Changing a nanobody against YebG

The surface this nanobody covers on the bacterial DNA damage-inducible protein YebG consists of a strand near the N-terminus, its neighbouring strand, one face of a helix and part of the C-terminal tail. All structures and effects here are computed rather than measured, by comparing how well modelled interfaces rate.

Target sequence: MAVEVKYVVVRNGEEKMTFASKKEADAYDKMLDLADNLGEWLQQAPLALDEEQRDTLSFFLAEHKEMLTHILRGGAPQQADAKAAKPKGEKKAAAKAEGASEKQAA

Starting nanobody: QVQLVESGGGLVQAGGSLRLSCAASGFTDPPFLMRWYRQAPGKEREWVAAIDVDDGSTYYADSVKGRFTISRDNAKNTVYLQMNSLKPEDTAVYYCNVLAYISRGLAISYWGQGTQVTVSA

The predicted pose of the binder on its target:
């Protein structure tokens, strides 16, 4: 009878994070898009980053975009107690290692 | 008002078979993935099987490969789980799960109420 509803952020057929709230899912979805854009741009950086290191840095910058913006406008970085929003989703609720549909390499 | 109604659970002796059904209705966006999960007492919910709505590809957890078969009836919008050679460790509440995209990177995950399967030694 009752149907439980969750909101799932999906990338390349993989369920990345599940939220009870659409607002939180939308925010996480947009943060991942920003991280992807930053990662693509960081390929031009004169650093020997492997893919994992670049993804980690990209995600950090996206997660802390408000501090990044502050610094870009000439502000000094504040202590790491800035209000970077951590998502409240459940990573384990997704079938990470199991068959996501169109991305299952069967 | 999406509805998922599971049925077909019950008590069966080891080595026996059961067929679970999940009738899905009320979707405004078409589903793309239909799955079965199960949760044994004191354990976390685990994935069992999945079927891709578009191409019909099927996927199984290692613990059920060769014993369980997932299938779908497009005309009735119903997904099935045929469970053969049942073992006591298959005892669990079985949940139907359906994913439907609402945008390119965002999907809704719908969960049914579950149906009890008990396999006696």
């Amino acid at each position: 009878m009752a149907v439980e509803v969750k909101y799932v952020v999906v990338r390349n057929g993989e369920e990345k994070m599940t939220f009870a709230s659409k607002k939180e899912a939308d925010a996480y979805d947009k943060m991942l898009d920003l991280a992807d854009n930053l990662g693509e741009w960081l390929q031009q950086a004169p650093l020997a980053l492997d893919e994992e290191q670049r993804d980690t840095l990209s995600f950090f910058l996206a997660e802390h975009k408000e501090m990044l913006t502050h610094i870009l406008r000439g502000g000094a970085p504040q202590q790491a107690d800035a209000k970077a929003a951590k998502p409240k989703g459940e990573k384990k609720a997704a079938a990470k290692a199991e068959g996501a549909s169109e991305k299952q390499a069967a | 008002q999406v509805q998922l109604v599971e049925s077909g659970g019950g008590l069966v002796q080891a080595g026996g078979s059961l067929r679970l059904s999940c009738a899905a209705s009320g979707f405004t966006d078409p589903p793309f993935l239909m799955r079965w999960y199960r949760q044994a007492p004191g354990k976390e919910r685990e994935w069992v099987a999945a079927i891709d709505v578009d191409d019909g590809s099927t996927y199984y957890a290692d613990s059920v490969k060769g014993r369980f078969t997932i299938s779908r009836d497009n005309a009735k919008n119903t997904v099935y789980l045929q469970m053969n050679s049942l073992k006591p460790e298959d005892t669990a509440v079985y949940y139907c799960n359906v994913l439907a995209y609402i945008s390119r990177g965002l999907a809704i995950s719908y969960w049914g109420q579950g149906t009890q399967v008990t396999v006696s030694a």

Numbering is sequential along each chain, not by an antibody scheme. At the start, the binder's CDR3 lies along the target's first strand, with backbone hydrogen bonds to target Glu4, Lys6, Val8 and Val10 from CDR3 and the adjoining framework. Every change is in the binder, and each mutant is built on and compared with the running best, initially the starting design.

What does Tyr101→Glu do, given that this CDR3 tyrosine rests against target Val10?

Prediction: A loss, so the starting design stays. The mutant cannot be placed reliably on the target. Trading a ring for a charge may remove useful cover from the valine.

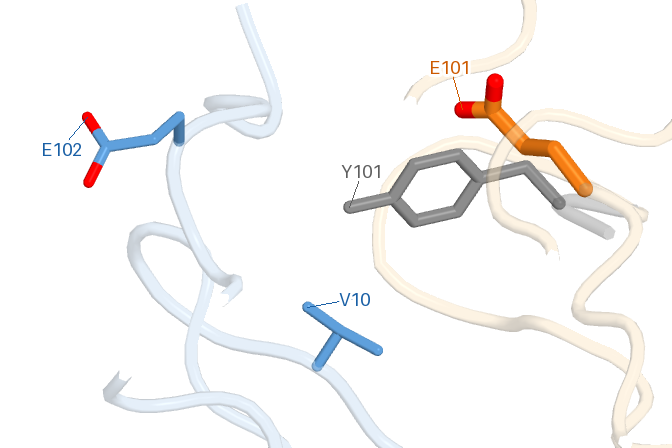
Tyr101→Glu with target Val10 and Glu102; in close-ups the old side chain is gray, the new one orange and the target's residues blue. Here and below, any dashes link polar atoms that lie close in one sampled model; a bond that most other predictions lack is treated as absent in the text.

What about Leu33→Arg, Ala107→Leu and Ser109→Gly together? Leu33 in CDR1 touches target Ser101, while Ala107 and Ser109 in CDR3 pair through their backbones with target Val8 and Lys6.

Prediction: The loss is large, and the mutant is dropped. Its position on the target is uncertain. Flexible glycine or bulkier leucine could disturb the strand pairing, but no change is isolated.

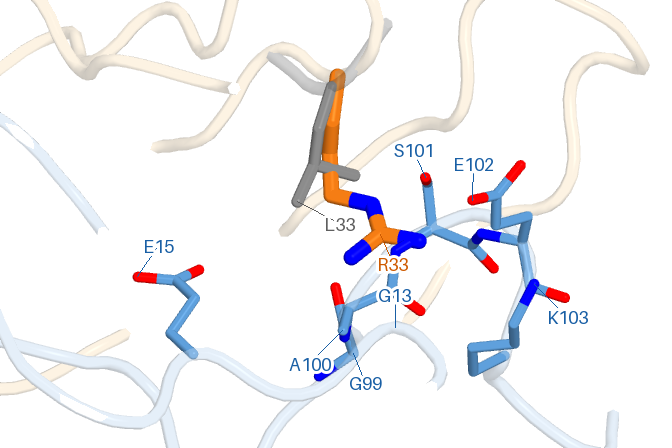
Leu33→Arg, overlaid on the earlier design's pose, with target Glu15 and Gly99 to Lys103.

How do Arg104→Pro, Gly105→Ser and Leu106→Ile fare in CDR3? Arg104 has no stable partner, Gly105 pairs with the backbone of target Val10, and Leu106 contacts target Val9 and Ala25.

Prediction: A gain, making this the running best. Binder Ser105 keeps the backbone bond and hydrogen bonds to target Asp29. Ile106 lies against the target helix at Ala25, Asp26 and Asp29, Pro104 grazes target Val10, and binder Ser109 now leans on target Lys6. The new bond and a stiffer loop may both help, though their shares are unknown.

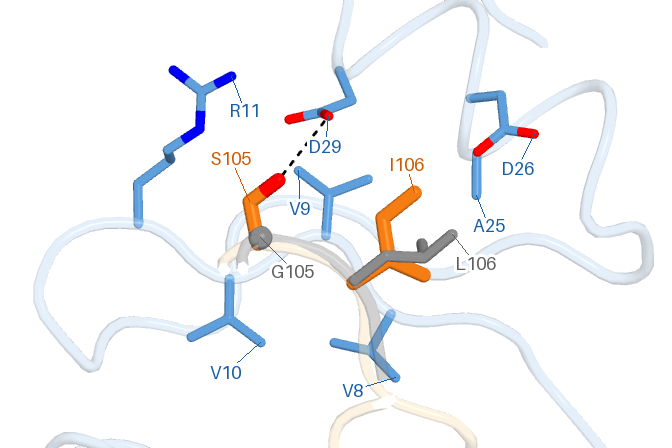
Leu106→Ile and Gly105→Ser with target Val8 to Arg11, Ala25, Asp26 and Asp29.

What if Tyr101→Glu is combined with Ser103→Arg? The tyrosine still meets target Val10, and the serine makes no lasting contact.

Prediction: The pair brings a gain, and both changes carry forward. Binder Arg103 forms salt bridges with target Asp26 and Asp29, despite the like charge of target Lys22 nearby. Glu101 finds no regular partner. The salt bridges are the likely benefit, but the arginine is not tested alone, and the loop has changed since Glu101 was first tried.

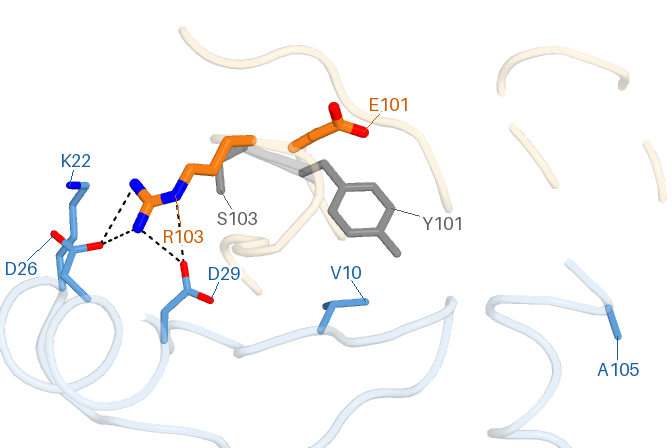
Ser103→Arg and Tyr101→Glu with target Val10, Lys22, Asp26 and Asp29.

What follows from Leu33→Asp with Ser105→Ile? Leu33 brushes target Lys103, and Ser105 bonds to the target's Val10 backbone and to Asp29.

Prediction: A large loss leaves the running best in place. No dependable binding position emerges. Isoleucine lacks a hydroxyl for target Asp29 and may crowd the turn, while aspartate may suit the nearby acidic residues poorly.

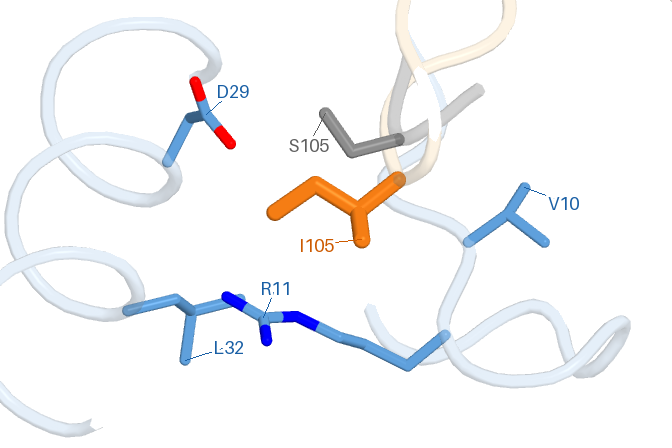
Ser105→Ile with target Val10, Arg11, Asp29 and Leu32.

And Arg35→Ala with Ala50→Trp? Arg35 in CDR1 makes a salt bridge with target Glu15, whereas Ala50 in CDR2 has no steady partner.

Prediction: This is a large loss, and neither change stays. The binder shifts, and neither new residue holds a contact. Binder Ile106 trades target Val9 for Asp26, and in the framework Leu4 gains target Val3 while Gln113 leaves target Met1. Losing the salt bridge is a plausible cause, as is the tryptophan's bulk.

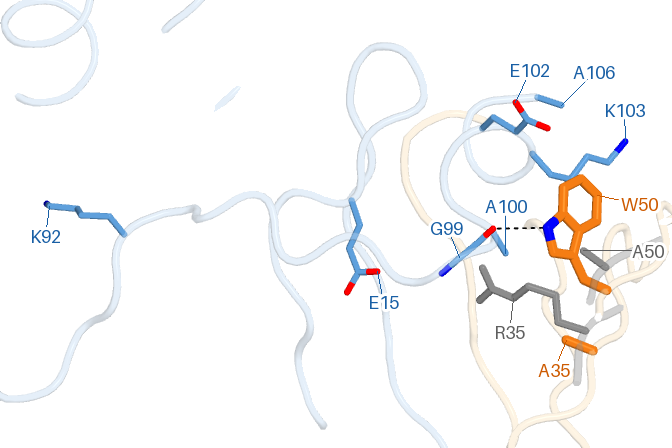
Ala50→Trp and Arg35→Ala with target Glu15, Gly99, Ala100, Glu102 and Lys103.

What comes of Tyr59→Phe, Arg103→Lys and Ile108→Val? Tyr59 in CDR2 has no firm contact here, Arg103 bridges target Asp26 and Asp29, and Ile108 covers target Val5 and Tyr7.

Prediction: Together they give a large loss and are set aside. Binder Phe59 reaches the target's tail at Lys103, but the binder's new lysine bridges only target Asp26, and Val108 keeps only target Tyr7. Binder Ile106 again moves from target Val9 to Asp26. Arginine's broad charged tip and isoleucine's extra carbon may both matter.

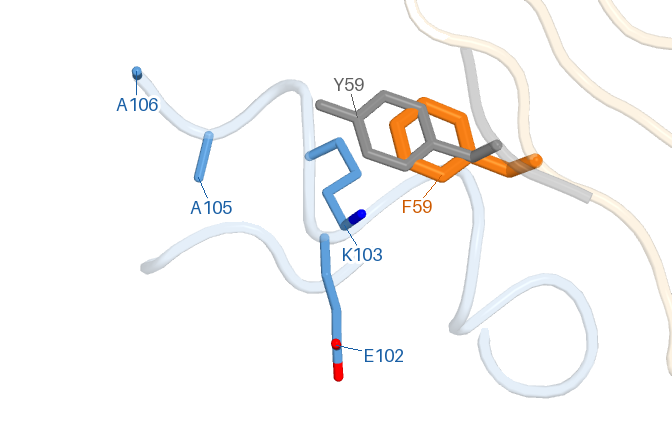
Tyr59→Phe with target Glu102, Lys103, Ala105 and Ala106.

How does the turn respond to Pro104→Trp and Ser105→Gly? The proline lightly touches target Val10, and the serine bonds to target Val10 and Asp29.

Prediction: With a large loss, so the running best stands. The mutant's placement is unreliable. Replacing proline and introducing glycine probably loosens the turn, and glycine has no side chain to offer target Asp29.

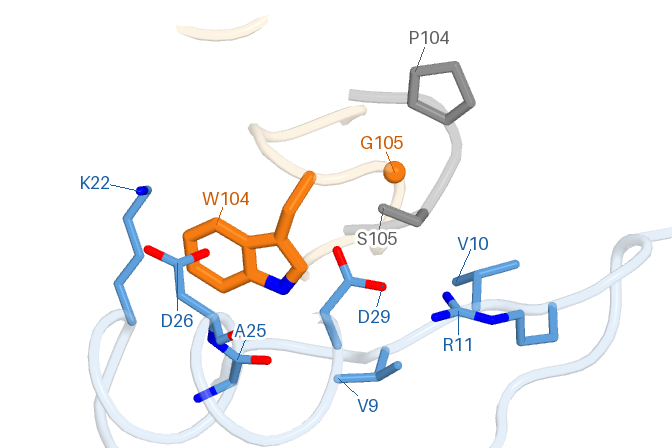
Ser105→Gly and Pro104→Trp, overlaid on the earlier design's pose, with target Val9 to Arg11, Lys22, Ala25, Asp26 and Asp29.

What does Ala107→Gly do alone, where the backbone pairs with target Val8?

Prediction: A loss, and alanine stays. The backbone bond survives, though binder Gln113 loses target Met1. The contacts explain little, but glycine generally makes strands less stable.

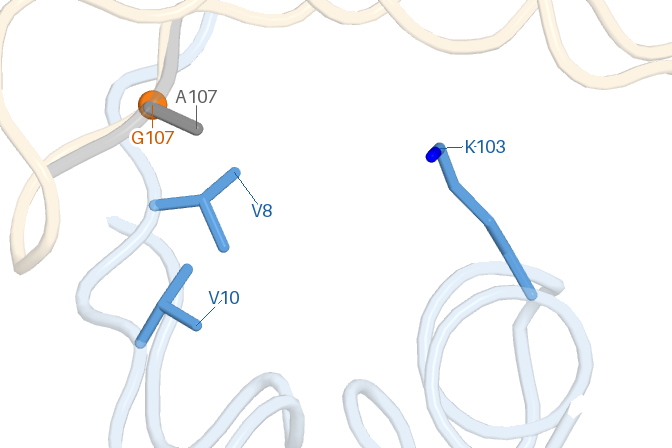
Ala107→Gly with target Val8, Val10 and Lys103.

What about Leu33→Lys, replacing a leucine that just reaches target Lys103?

Prediction: A gain makes this the new running best. Binder Lys33 has no consistent partner, and Ile108 loses target Val5, so the contacts do not account for it. Attraction to nearby target glutamates is possible, though arginine here was part of a losing mutant.

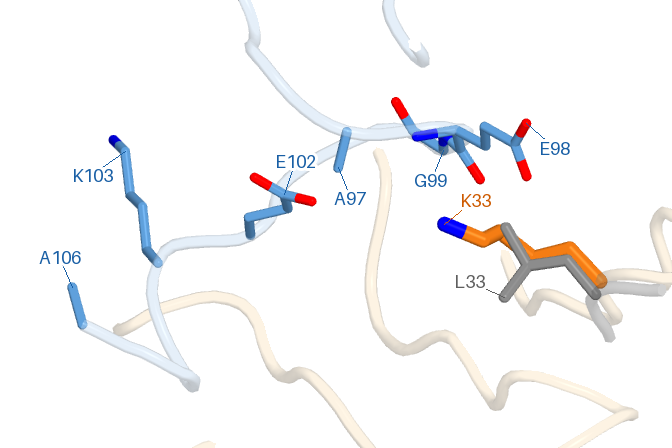
Leu33→Lys with target Ala97, Glu98, Gly99, Glu102 and Lys103.

How do Phe32→Asp, Tyr59→Ala and Ser109→Asp fare? Phe32 in CDR1 has no stable contact, Tyr59 now rests on target Glu102, and Ser109 pairs with and leans on target Lys6.

Prediction: They produce a loss and are not kept. Binder Asp32 finds no partner, Ala59 only skims target Ser101 and Gln104, and framework Trp47 loses target Ala100. Asp109 keeps target Lys6 and adds Val8, but sits near target Glu15. That repulsion or the missing tyrosine ring could be responsible.

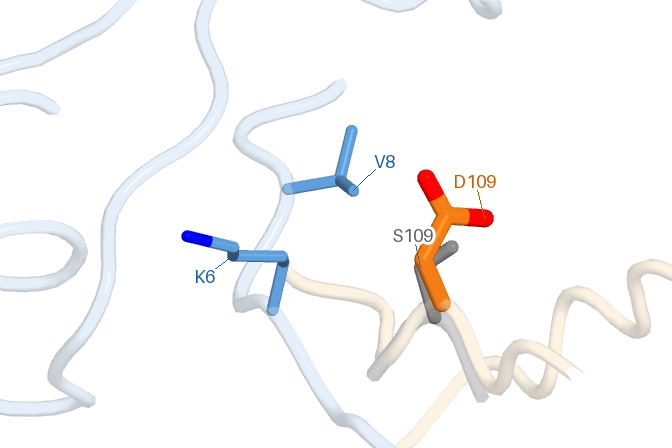
Ser109→Asp with target Lys6 and Val8.

What happens with Ile102→Gln, where the CDR3 isoleucine nestles against target Tyr7 and Lys22?

Prediction: Essentially no change, and isoleucine is retained. Glutamine only brushes target Lys22, and binder Trp47 loses target Ala100. Meanwhile binder Lys33 and Gln113 hydrogen bond to the target backbone at Gly99 and Ala2, and Tyr59 meets target Ser101. These differences may cancel out.

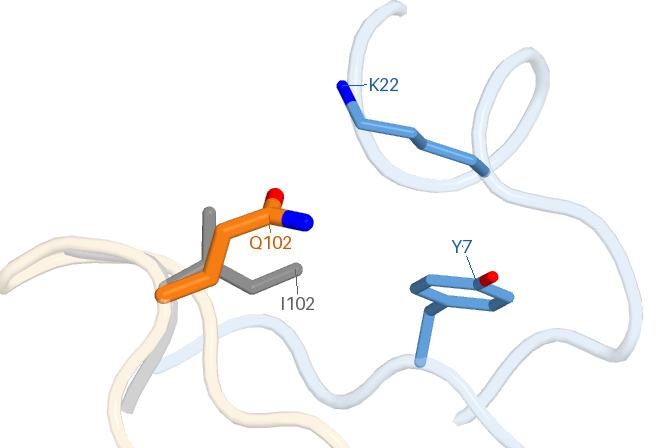
Ile102→Gln with target Tyr7 and Lys22.

And Tyr110→Lys, at the end of CDR3, where the ring lies on target Val5?

Prediction: The result is a large loss, so tyrosine stays. Lysine touches target Val3 and Val5, and binder Leu99 and Ile108 settle against target Val8 and Val5. However, binder Ser105 loses its bond to target Asp29, and Trp47 leaves target Ala100. The ring may seat the strand in a way a flexible chain cannot.

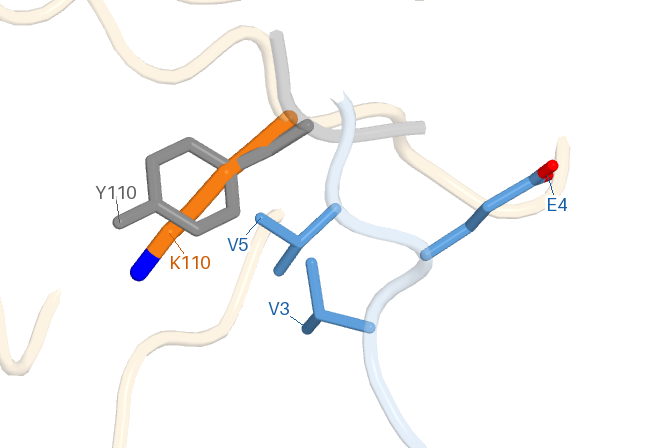
Tyr110→Lys with target Val3, Glu4 and Val5.

What is the effect of Leu99→Phe, given this CDR3 leucine's light contact with target Val8 and Glu15?

Prediction: A loss, and leucine remains. Phenylalanine presses on target Glu15 but not Val8, and binder Trp47 loses target Ala100. A larger ring may fit poorly beside the charged glutamate.

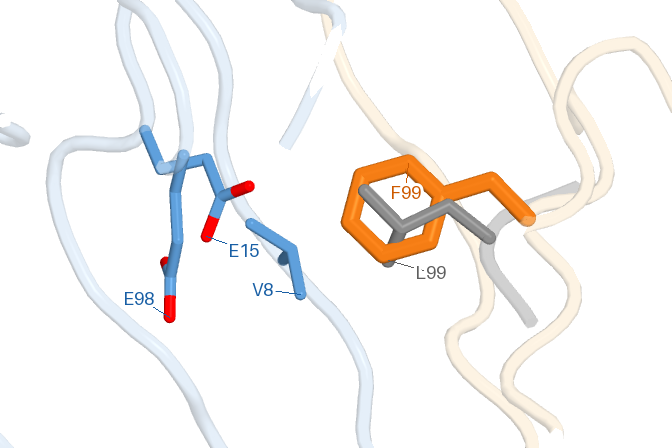
Leu99→Phe with target Val8, Glu15 and Glu98.

What of Tyr59→His, Ser109→Arg and Tyr110→Leu? The old residues contact target Glu102, Lys6 and Val5, respectively.

Prediction: A large loss rules out the combination. Binder Arg109 keeps its backbone bond and forms a salt bridge with target Glu15, Leu110 touches target Val3 and Val5, and His59 has no steady contact. The binder shifts, with Ser105 bonding to target Arg11 instead of Asp29. This resembles the lost Asp29 bond of Tyr110→Lys, suggesting that removing the ring contributes.

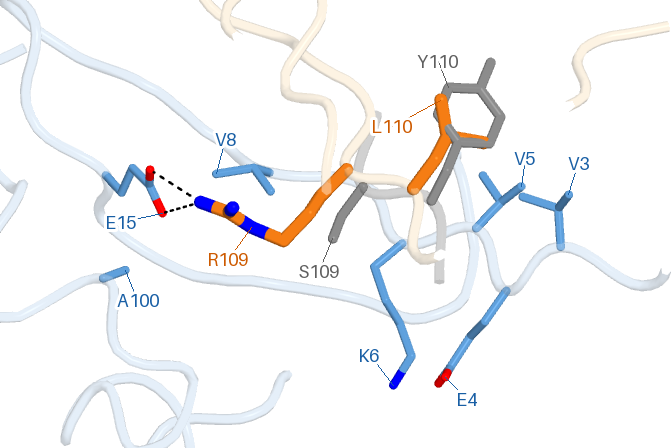
Ser109→Arg and Tyr110→Leu with target Val3 to Lys6, Val8 and Glu15.

What do Ser105→Gly and Ser109→Ile do together? The first serine bonds to target Val10 and Asp29, and the second pairs with and rests on target Lys6.

Prediction: The outcome is a large loss, and both serines stay. The backbone pairing holds, and binder Gln113 gains a bond to target Ala2. But Gly105 cannot reach target Asp29, and Ile109 lies on target Val8 instead of Lys6. The missing hydroxyl at 105 is a likely factor, though it is never removed alone.

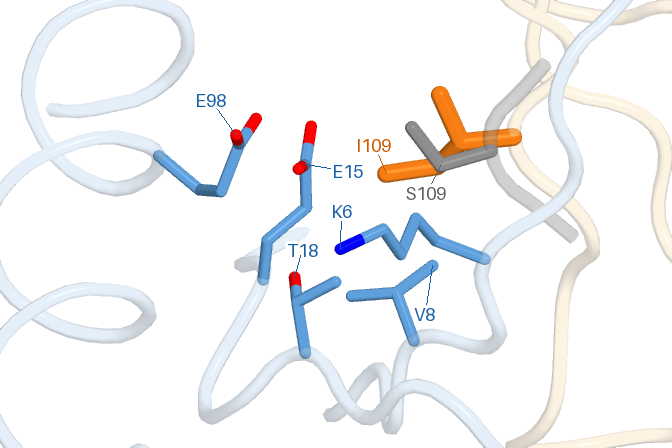
Ser109→Ile with target Lys6, Val8 and Glu15.

The best design overall carries Leu33→Lys, Tyr101→Glu, Ser103→Arg, Arg104→Pro, Gly105→Ser and Leu106→Ile. It shows a large predicted gain over the start, with moderate confidence in its modelled interface.

Final nanobody: QVQLVESGGGLVQAGGSLRLSCAASGFTDPPFKMRWYRQAPGKEREWVAAIDVDDGSTYYADSVKGRFTISRDNAKNTVYLQMNSLKPEDTAVYYCNVLAEIRPSIAISYWGQGTQVTVSA

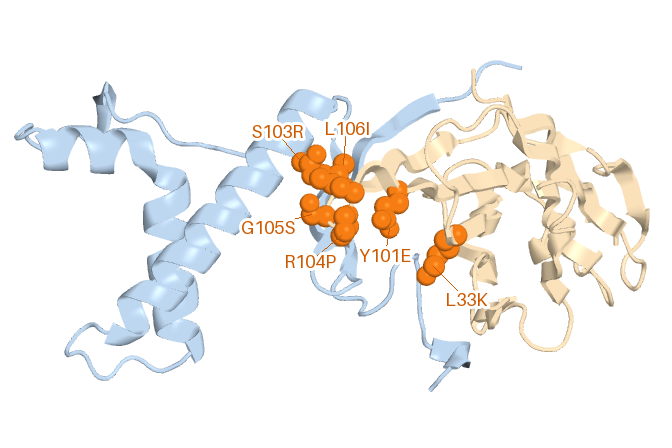
The whole final complex, with the target pale blue, the binder pale orange and side chains that differ from the start as orange spheres.

So what does YebG want from a binder? The predictions favor a strand whose backbone at binder positions 105, 107, 109 and 111 pairs with target Val10, Val8, Lys6 and Glu4. Along it, they favor alanine at 107, serine at 109, isoleucines at 106 and 108 against target Val9, Ala25 and Tyr7, and tyrosine at 110 over target Val5. The target's acidic residues appear best met by binder Arg103 at Asp26 and Asp29, Ser105 at Asp29, and Arg35 at Glu15, although the evidence comes from combined changes. Lysine is preferred to leucine at binder position 33 for unclear reasons, and 102 tolerates glutamine. The predictions argue against glycine at 107, phenylalanine at 99, losing the ring at 110 and, less directly, giving up the hydroxyl at 105.